# Nanobody mutations against a Flavobacteriaceae Roadblock/LC7 protein

A tyrosine in a loop, set among aspartates and glutamates, marks this site on a Roadblock/LC7 domain-containing protein from Flavobacteriaceae. The binder is a nanobody, and numbering runs sequentially along each chain. All structures and binding effects here are computed, not measured.

Target: MPKPIDLDALIEDIDVECGFIFDSDGVLEESMYLDLSENFAAMSSMITTMCREIAEDFELGEIDNIILNAQSGLFVVKKVEEDRYLGVVTYDSSKLALIHRRLQSLFQETEA

Starting nanobody: EVQLVESGGGVVQPGGSLRLSCAASGFTLKRFILYWYRQAAGIERELIASISYLGGTKYVDSVKGRFTISRDNSENTMYLQMNSLRAEDTGLYYCTAISYKYYGSTPEELGQYWGQGTLVTVSS

Here is the predicted structure of the unmutated complex.
Amino acid sequence: MPKPIDLDALIEDIDVECGFIFDSDGVLEESMYLDLSENFAAMSSMITTMCREIAEDFELGEIDNIILNAQSGLFVVKKVEEDRYLGVVTYDSSKLALIHRRLQSLFQETEA
Amino acid sequence: EVQLVESGGGVVQPGGSLRLSCAASGFTLKRFILYWYRQAAGIERELIASISYLGGTKYVDSVKGRFTISRDNSENTMYLQMNSLRAEDTGLYYCTAISYKYYGSTPEELGQYWGQGTLVTVSS
């Protein structure tokens, strides 16, 4: 079972520009520091869907996360449960390892 | 404590320019949508420009093309560059910062701060 997500704590801990939770239809569940006049959730759901199709075609299994590493920042999407995704954006490209580790620790299966 | 402090107001001739500053202390501006308002004597406060978290700008028609809002998160400061000033631009100029969290499309205000204003007088 995925845990409740505390976006405020996550954003503050890793100091990213914004964070949001969305589903495969592009419906926002929750967001922080995101201008709702933009279609970020819709665009993120489209990219996530295309990545799932690619993963299926190459037999990679279910999507765990998507990482867009760009010249001036990162966009990371983590699957947090069936049809529930967490996106974060940072303008600091050096944070890739930190963000990946933090998201894995929060949403990794915890048998320990 | 958090504060916004405007500066850069003054007296200027029509056609002149001024640059207003809005400096934040006690909080980081990057977490906020930033706005400039003005208030002329006997008139309600008017929103004139805004700049979003990621730098998107909006202006009312009366200042579009003459005023430029900007932010410098590293200096924790917002600016309003005012060019081609007119007598009608005379008033008190206020900055404000508002931060939101959304549950779906439903906003929850995380913080709102106002400056005390800086006076701009355009006199012929």
């Amino acid at each position: 079972m995925p845990k409740p997500i505390d976006l405020d704590a996550l954003i503050e801990d890793i100091d990213v520009e914004c964070g949001f939770i969305f589903d495969s239809d592009g419906v926002l569940e929750e967001s922080m520091y995101l201008d709702l006049s933009e279609n970020f959730a819709a665009m993120s759901s489209m990219i996530t869907t295309m990545c799932r199709e690619i993963a299926e075609d190459f037999e990679l299994g279910e999507i765990d996360n998507i990482i867009l590493n760009a010249q001036s920042g990162l966009f990371v999407v983590k699957k947090v449960e069936e049809d529930r995704y967490l996106g974060v954006v940072t303008y600091d490209s050096s944070k890739l390892a930190l963000i990946h580790r933090r998201l894995q620790s929060l949403f990794q299966e915890t048998e320990a | 404590e958090v504060q916004l402090v405007e500066s850069g107001g003054g007296v200027v001739q029509p056609g002149g320019s001024l640059r207003l500053s809005c400096a934040a202390s006690g909080f980081t501006l990057k977490r906020f949508i930033l706005y400039w308002y003005r208030q002329a004597a006997g008139i309600e406060r008017e929103l004139i420009a805004s700049i979003s978290y990621l730098g998107g700008t909006k202006y009312v028609d009366s200042v579009k093309g003459r005023f430029t809002i900007s932010r410098d998160n590293s200096e924790n400061t917002m600016y309003l560059q005012m060019n081609s000033l007119r007598a009608e631009d005379t008033g008190l100029y206020y900055c404000t910062a508002i931060s939101y969290k959304y549950y779906g499309s439903t906003p929850e205000e995380l913080g709102q701060y106002w400056g005390q204003g800086t006076l701009v007088t355009v006199s012929s």

Initially, the binder's CDR1 pairs with target Asp15 and Glu17, CDR2 lies against the target's Tyr33 loop, and CDR3 forms backbone hydrogen bonds with a target strand. Each mutant is made from, and compared with, the best design so far.

## Gly104→Ala

Gly104→Ala ranks worse. The CDR3 glycine forms a backbone hydrogen bond with target Glu29, while the mutant cannot be placed reliably. Even a methyl group may crowd the strand or restrict the loop's shape.

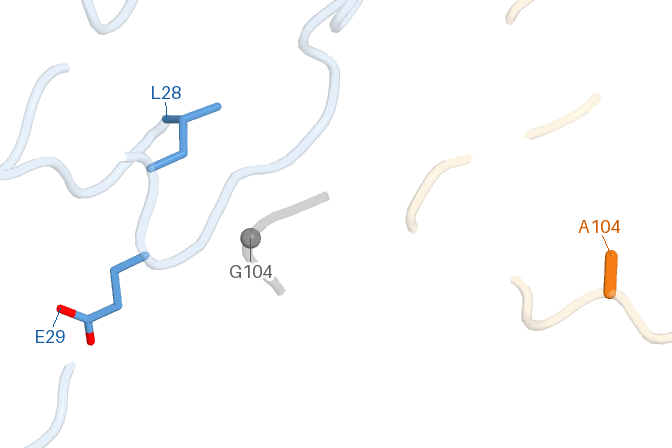
Gly104→Ala is overlaid on the earlier pose, with the old residue gray, the new one orange, and target Leu28 and Glu29 blue. Only one of the repeated predictions is pictured each time, with dashes for its possible hydrogen bonds; only those that persist from model to model count as bonds in the text.

## Tyr103→Thr

Tyr103→Thr ranks about the same and is not kept. The CDR3 tyrosine rests against target Glu30, whereas threonine only grazes Glu29, and binder Tyr102 loses contact with target Leu36. Neither lost contact seems essential in this design.

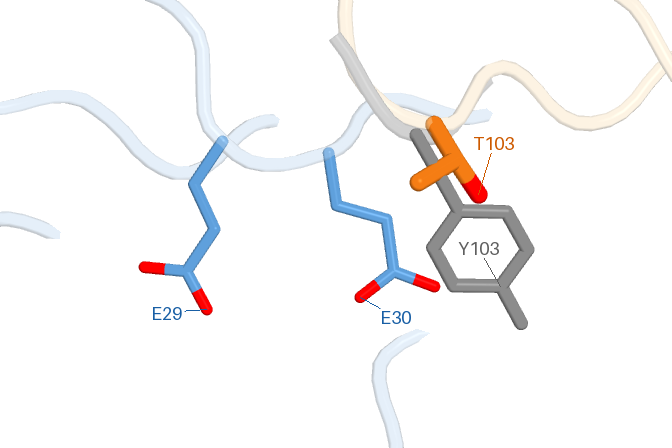
Tyr103→Thr is shown beside target Glu29 and Glu30.

## Gly56→Phe + Lys101→Arg

Gly56→Phe + Lys101→Arg is predicted to bind better, and both mutations are carried forward. In CDR2, phenylalanine covers target Asp35 and Leu36, where glycine has no lasting contact. In CDR3, arginine preserves lysine's salt bridge to target Glu30 and its packing against Glu30 and Met32.

Binder Ser52 also gains a hydrogen bond to target Asp35, while binder Arg31 and Tyr102 lose their respective contacts with target Asp15 and Leu36. The added ring is a plausible source of the gain, but neither mutation is tested alone.

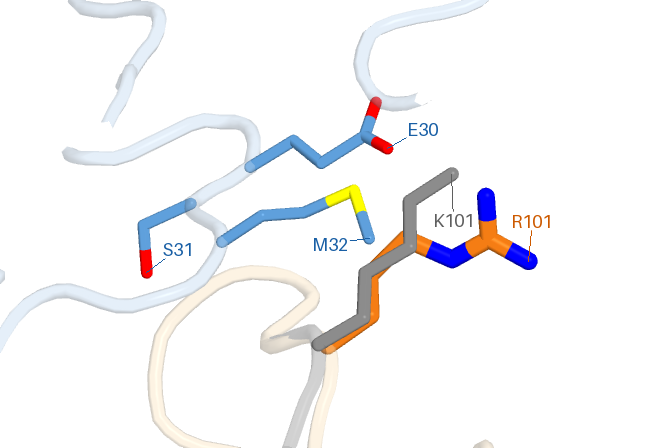
Lys101→Arg is shown with target Glu30, Ser31 and Met32.

## Tyr103→Asn + Gly104→Trp

Tyr103→Asn + Gly104→Trp ranks far worse. The original residues contact target Glu30 and the Glu29 backbone, and the mutant has no dependable binding geometry. Crowding at binder position 104 would fit the alanine result, though asparagine may contribute.

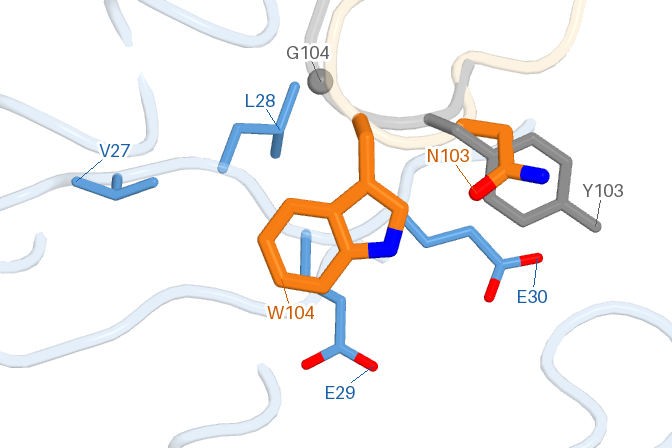
Tyr103→Asn + Gly104→Trp appears along target Val27 through Glu30.

## Arg101→Tyr

Arg101→Tyr is expected to hurt greatly. Arginine pairs with target Glu30 and lies against Met32, but with tyrosine the complex becomes uncertain. Since lysine also forms the salt bridge, the position probably favors a flexible, positive side chain.

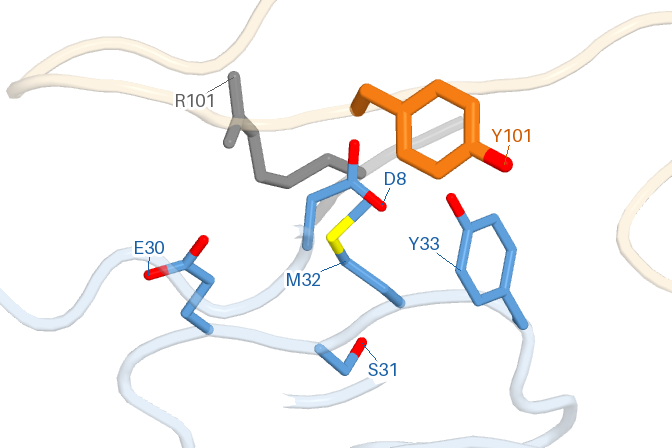
Arg101→Tyr is overlaid on the earlier pose near target Asp8, Glu30, Met32 and Tyr33.

## Tyr103→Pro

Tyr103→Pro is far inferior by the score. Tyrosine's contact with target Glu30 gives way to an unresolved interface. Proline may distort the backbone between binder Tyr102 and Gly104, both of which hydrogen-bond to the target strand.

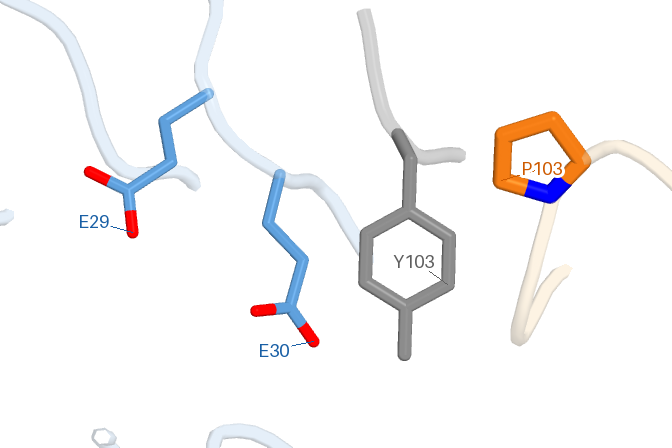
Tyr103→Pro is overlaid on the earlier pose beside target Glu29 and Glu30.

## Arg31→Leu

Arg31→Leu is computed to be strongly unfavorable. In the best design so far, this CDR1 arginine forms a salt bridge with target Glu12, hydrogen-bonds to the Val16 and Glu17 backbone, and leans on Tyr33. Leucine's side chain cannot make those polar contacts, which may be why no convincing complex emerges.

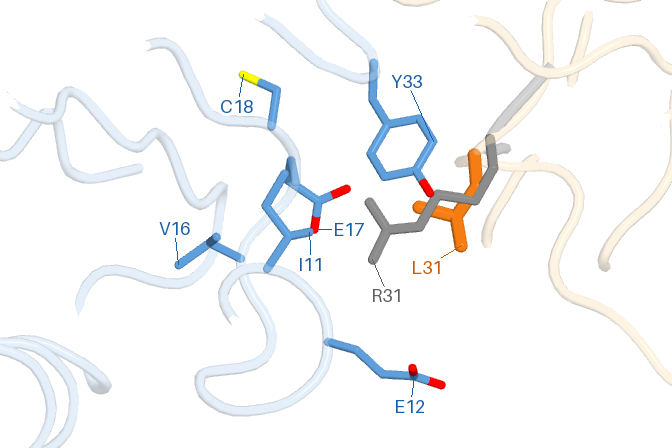
Arg31→Leu is shown among target Glu12, Val16, Glu17 and Tyr33.

## Leu54→Phe

Leu54→Phe leaves the ranking essentially unchanged, so leucine stays. Either CDR2 residue touches target Asp35 and hydrogen-bonds to it through the backbone. The larger ring finds no new partner, and binder Arg31 loses its salt bridge to target Glu12.

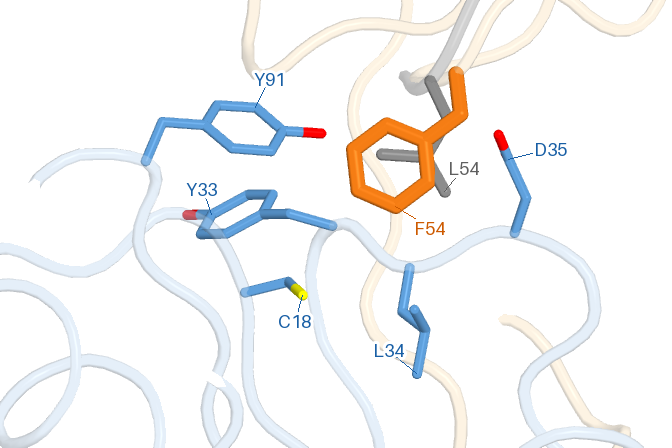
Leu54→Phe is shown near target Tyr33, Leu34, Asp35 and Tyr91.

## Arg31→Tyr + Tyr53→Leu

Arg31→Tyr + Tyr53→Leu is predicted to bind far worse. It removes both the arginine's polar network and the CDR2 ring lying across target Tyr33, Leu34 and Asp35. No reliable placement results, and the two losses cannot be separated.

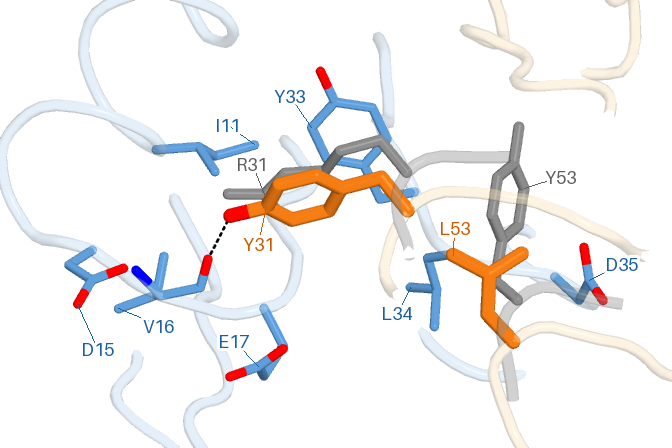
Arg31→Tyr + Tyr53→Leu appears with target Asp15 through Glu17 and Tyr33 through Asp35.

## Phe56→Thr + Arg101→Lys

Phe56→Thr + Arg101→Lys ranks worse. Threonine gives up the packing against target Asp35 and Leu36, and binder Ser52 loses its hydrogen bond. Lysine keeps arginine's partners and adds a salt bridge to target Asp8, while binder Arg31 regains target Asp15. The contacts point toward the missing ring as the cost, although this mutant does not isolate it.

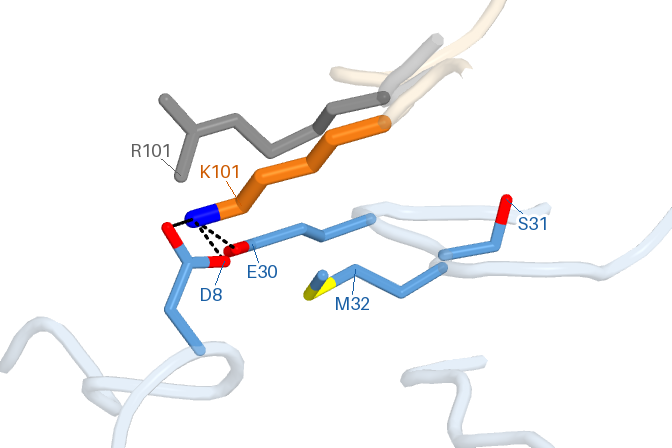
Arg101→Lys is shown with target Asp8, Glu30, Ser31 and Met32.

## Ser99→Arg

Ser99→Arg ranks far better and is carried forward. The CDR3 serine scarcely reaches target Tyr33, whereas arginine lies against that ring, hydrogen-bonds to it and forms a salt bridge with target Asp8. Its length and charge appear to let one side chain engage both an aromatic and an acidic partner.

Elsewhere, binder Tyr53 gains a backbone hydrogen bond to target Asp35, and binder Arg101 pairs with target Asp6. Binder Arg31 loses its bond to the target's Glu17 backbone.

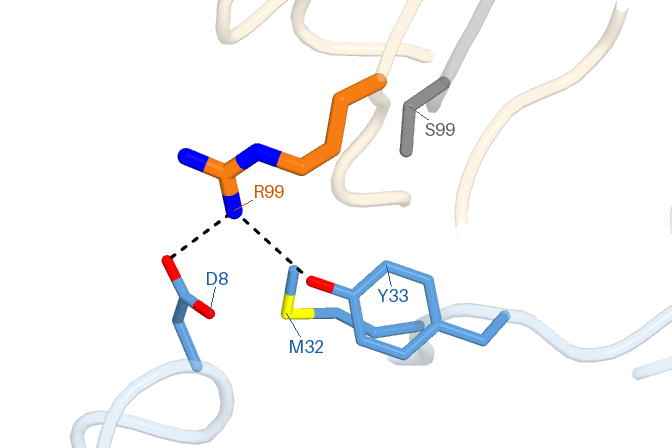
Ser99→Arg is shown with target Asp8, Met32 and Tyr33.

## Leu54→Phe with Arg99 present

Leu54→Phe is now superior by the score and joins the best design so far. The ring retains leucine's contacts with target Asp35 and also reaches the hydrophobic Leu34 and Phe40. Only binder Arg99 distinguishes this mutant from the earlier, neutral one, so it may settle the nanobody where the ring can reach that patch. A mutation's value can depend on a residue in another loop.

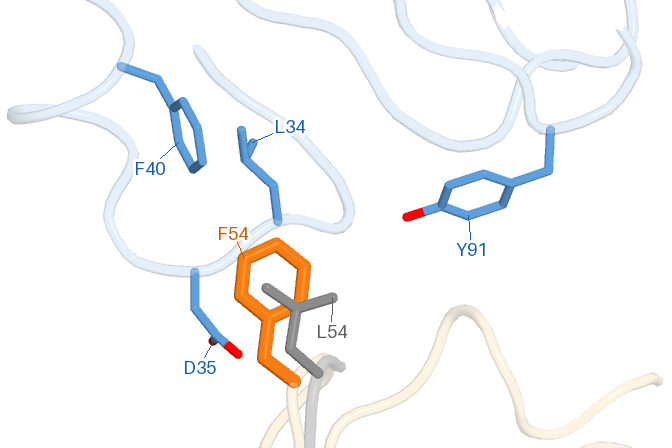
Leu54→Phe is shown with target Leu34, Asp35, Phe40 and Tyr91.

## Tyr103→Asn

Tyr103→Asn alone is computed to be highly unfavorable. Asparagine loses the packing against target Glu30 and merely brushes Glu29. Threonine does the same without penalty in the starting design, so these contacts do not explain the difference.

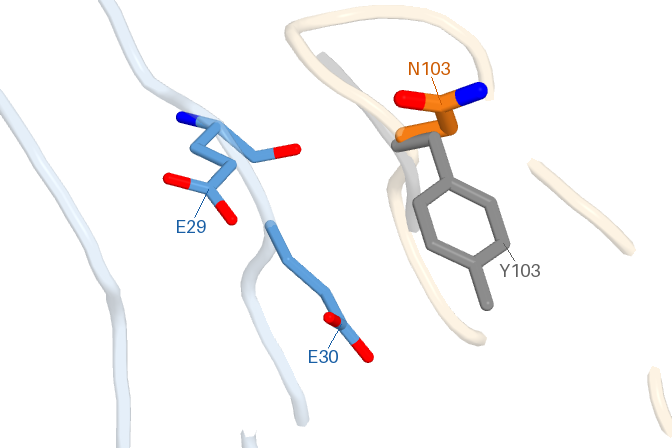
Tyr103→Asn appears beside target Glu29 and Glu30.

## Ser52→His + Phe56→Ile

Ser52→His + Phe56→Ile ranks far worse. Histidine keeps the hydrogen bond to target Asp35 and adds packing there, and isoleucine still touches Asp35 and Leu36. Binder Phe54 loses target Phe40, while binder Arg31 regains the target's Glu17 backbone. CDR2 may shift, but such modest changes do not readily explain so large a drop.

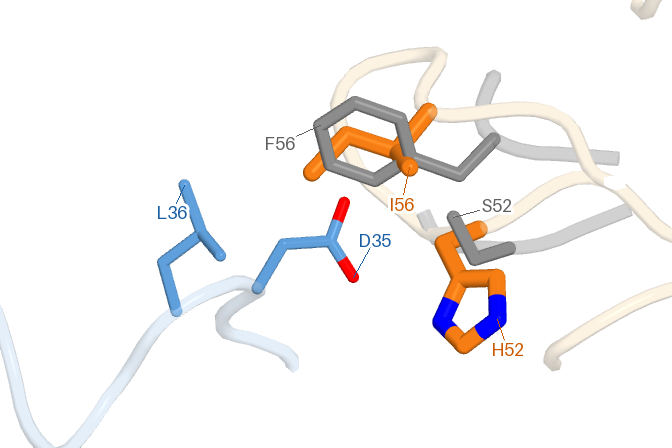
Ser52→His + Phe56→Ile is shown against target Asp35 and Leu36.

## Tyr102→Leu

Tyr102→Leu is expected to hurt. Both CDR3 residues make the same backbone hydrogen bond with target Ser31, leaving no explanation in the contacts. The ring might help support the loop's shape.

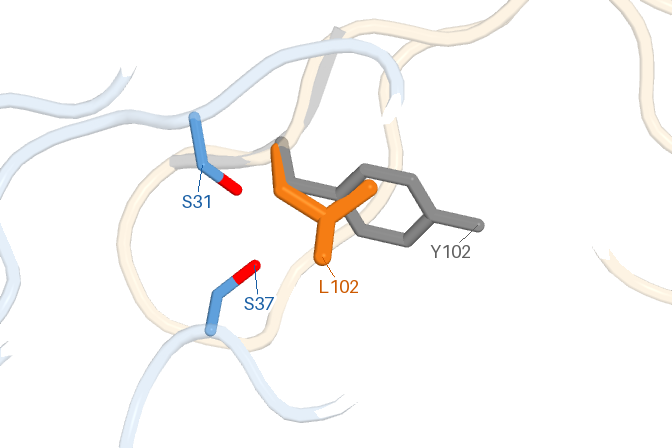
Tyr102→Leu appears near target Ser31 and Ser37.

## Tyr103→Lys

Tyr103→Lys is computed to be roughly neutral and is not adopted. Like tyrosine, lysine lies against target Glu30, and binder Ser105 gains a hydrogen bond to target Glu38. Lysine's long carbon chain may stand in for the ring.

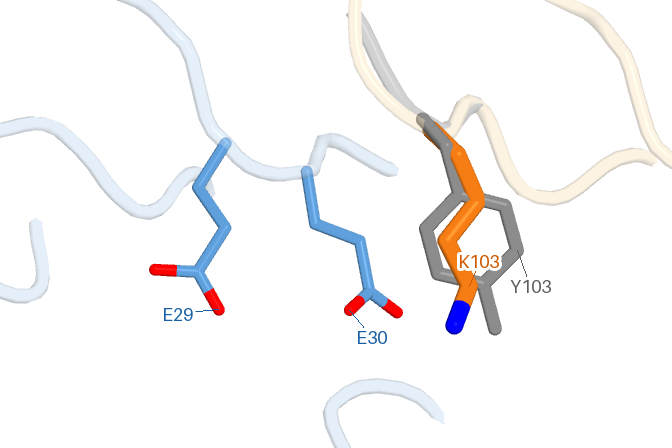
Tyr103→Lys is shown beside target Glu29 and Glu30.

## Arg99→Tyr

Arg99→Tyr is predicted to bind far worse. Tyrosine still rests against target Tyr33 but loses the hydrogen bond to it and the salt bridge to Asp8. Together with the serine comparison, this suggests that arginine's polar contacts matter more than bulk.

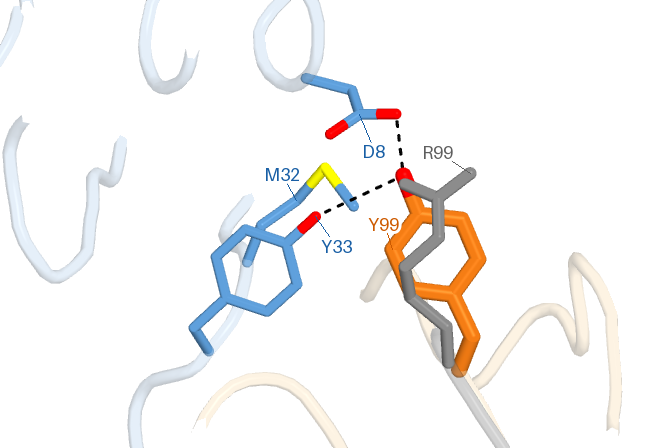
Arg99→Tyr is shown with target Asp8, Met32 and Tyr33.

## Arg31→Tyr + Phe54→Arg

Arg31→Tyr + Phe54→Arg is far inferior by the score. Tyrosine keeps the contacts with target Val16 and Tyr33 and adds Ile11, but forfeits salt bridges to Glu12 and Asp15. The new arginine holds target Asp35 while losing Leu34 and Phe40. New salt bridges from binder Lys30 to target Asp15 and binder Arg101 to target Asp8 apparently cannot compensate. Either mutation could be responsible.

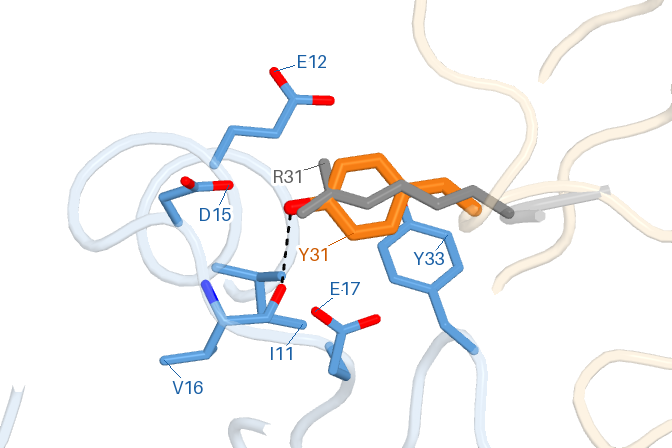
Arg31→Tyr appears among target Ile11, Glu12, Asp15, Val16 and Tyr33.

## Gly56→Phe + Lys101→Arg + Ser99→Arg + Leu54→Phe

The best design overall carries these four mutations. It ranks far better than the start, and its interface is predicted with confidence.

Final nanobody: EVQLVESGGGVVQPGGSLRLSCAASGFTLKRFILYWYRQAAGIERELIASISYFGFTKYVDSVKGRFTISRDNSENTMYLQMNSLRAEDTGLYYCTAIRYRYYGSTPEELGQYWGQGTLVTVSS

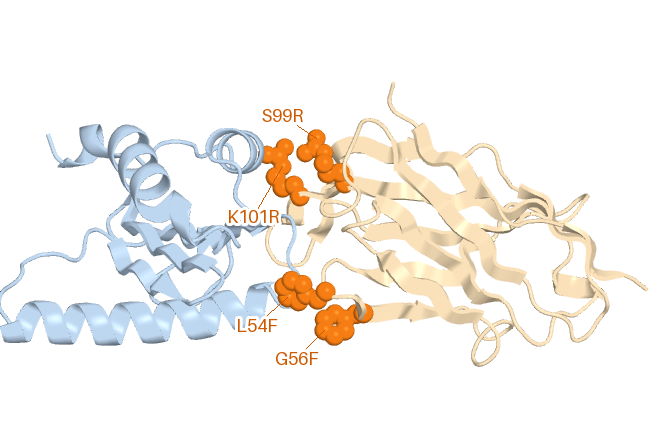
The final complex shows the target in pale blue and the binder in pale orange, with side chains that differ from the start as orange spheres.

## What this target wants from a binder

The predictions favor long, positive side chains facing the acids around target Tyr33. Binder Arg31 serves target Glu12 and Asp15, binder Arg99 serves target Asp8, and binder Arg101 serves target Glu30, which lysine can also reach. Every mutant that replaces one of these arginines with an uncharged residue ranks far worse.

In CDR2, they favor a small hydrogen-bonding Ser52 and aromatic rings at 53, 54 and 56, covering target Tyr33 through Leu36 and Phe40. The advantage of binder Phe54 appears only alongside Arg99.

Along the target strand, they favor keeping binder Tyr102 and Gly104, with tyrosine or lysine between them. The choices to avoid there are proline or asparagine at 103, leucine at 102 and added bulk at 104.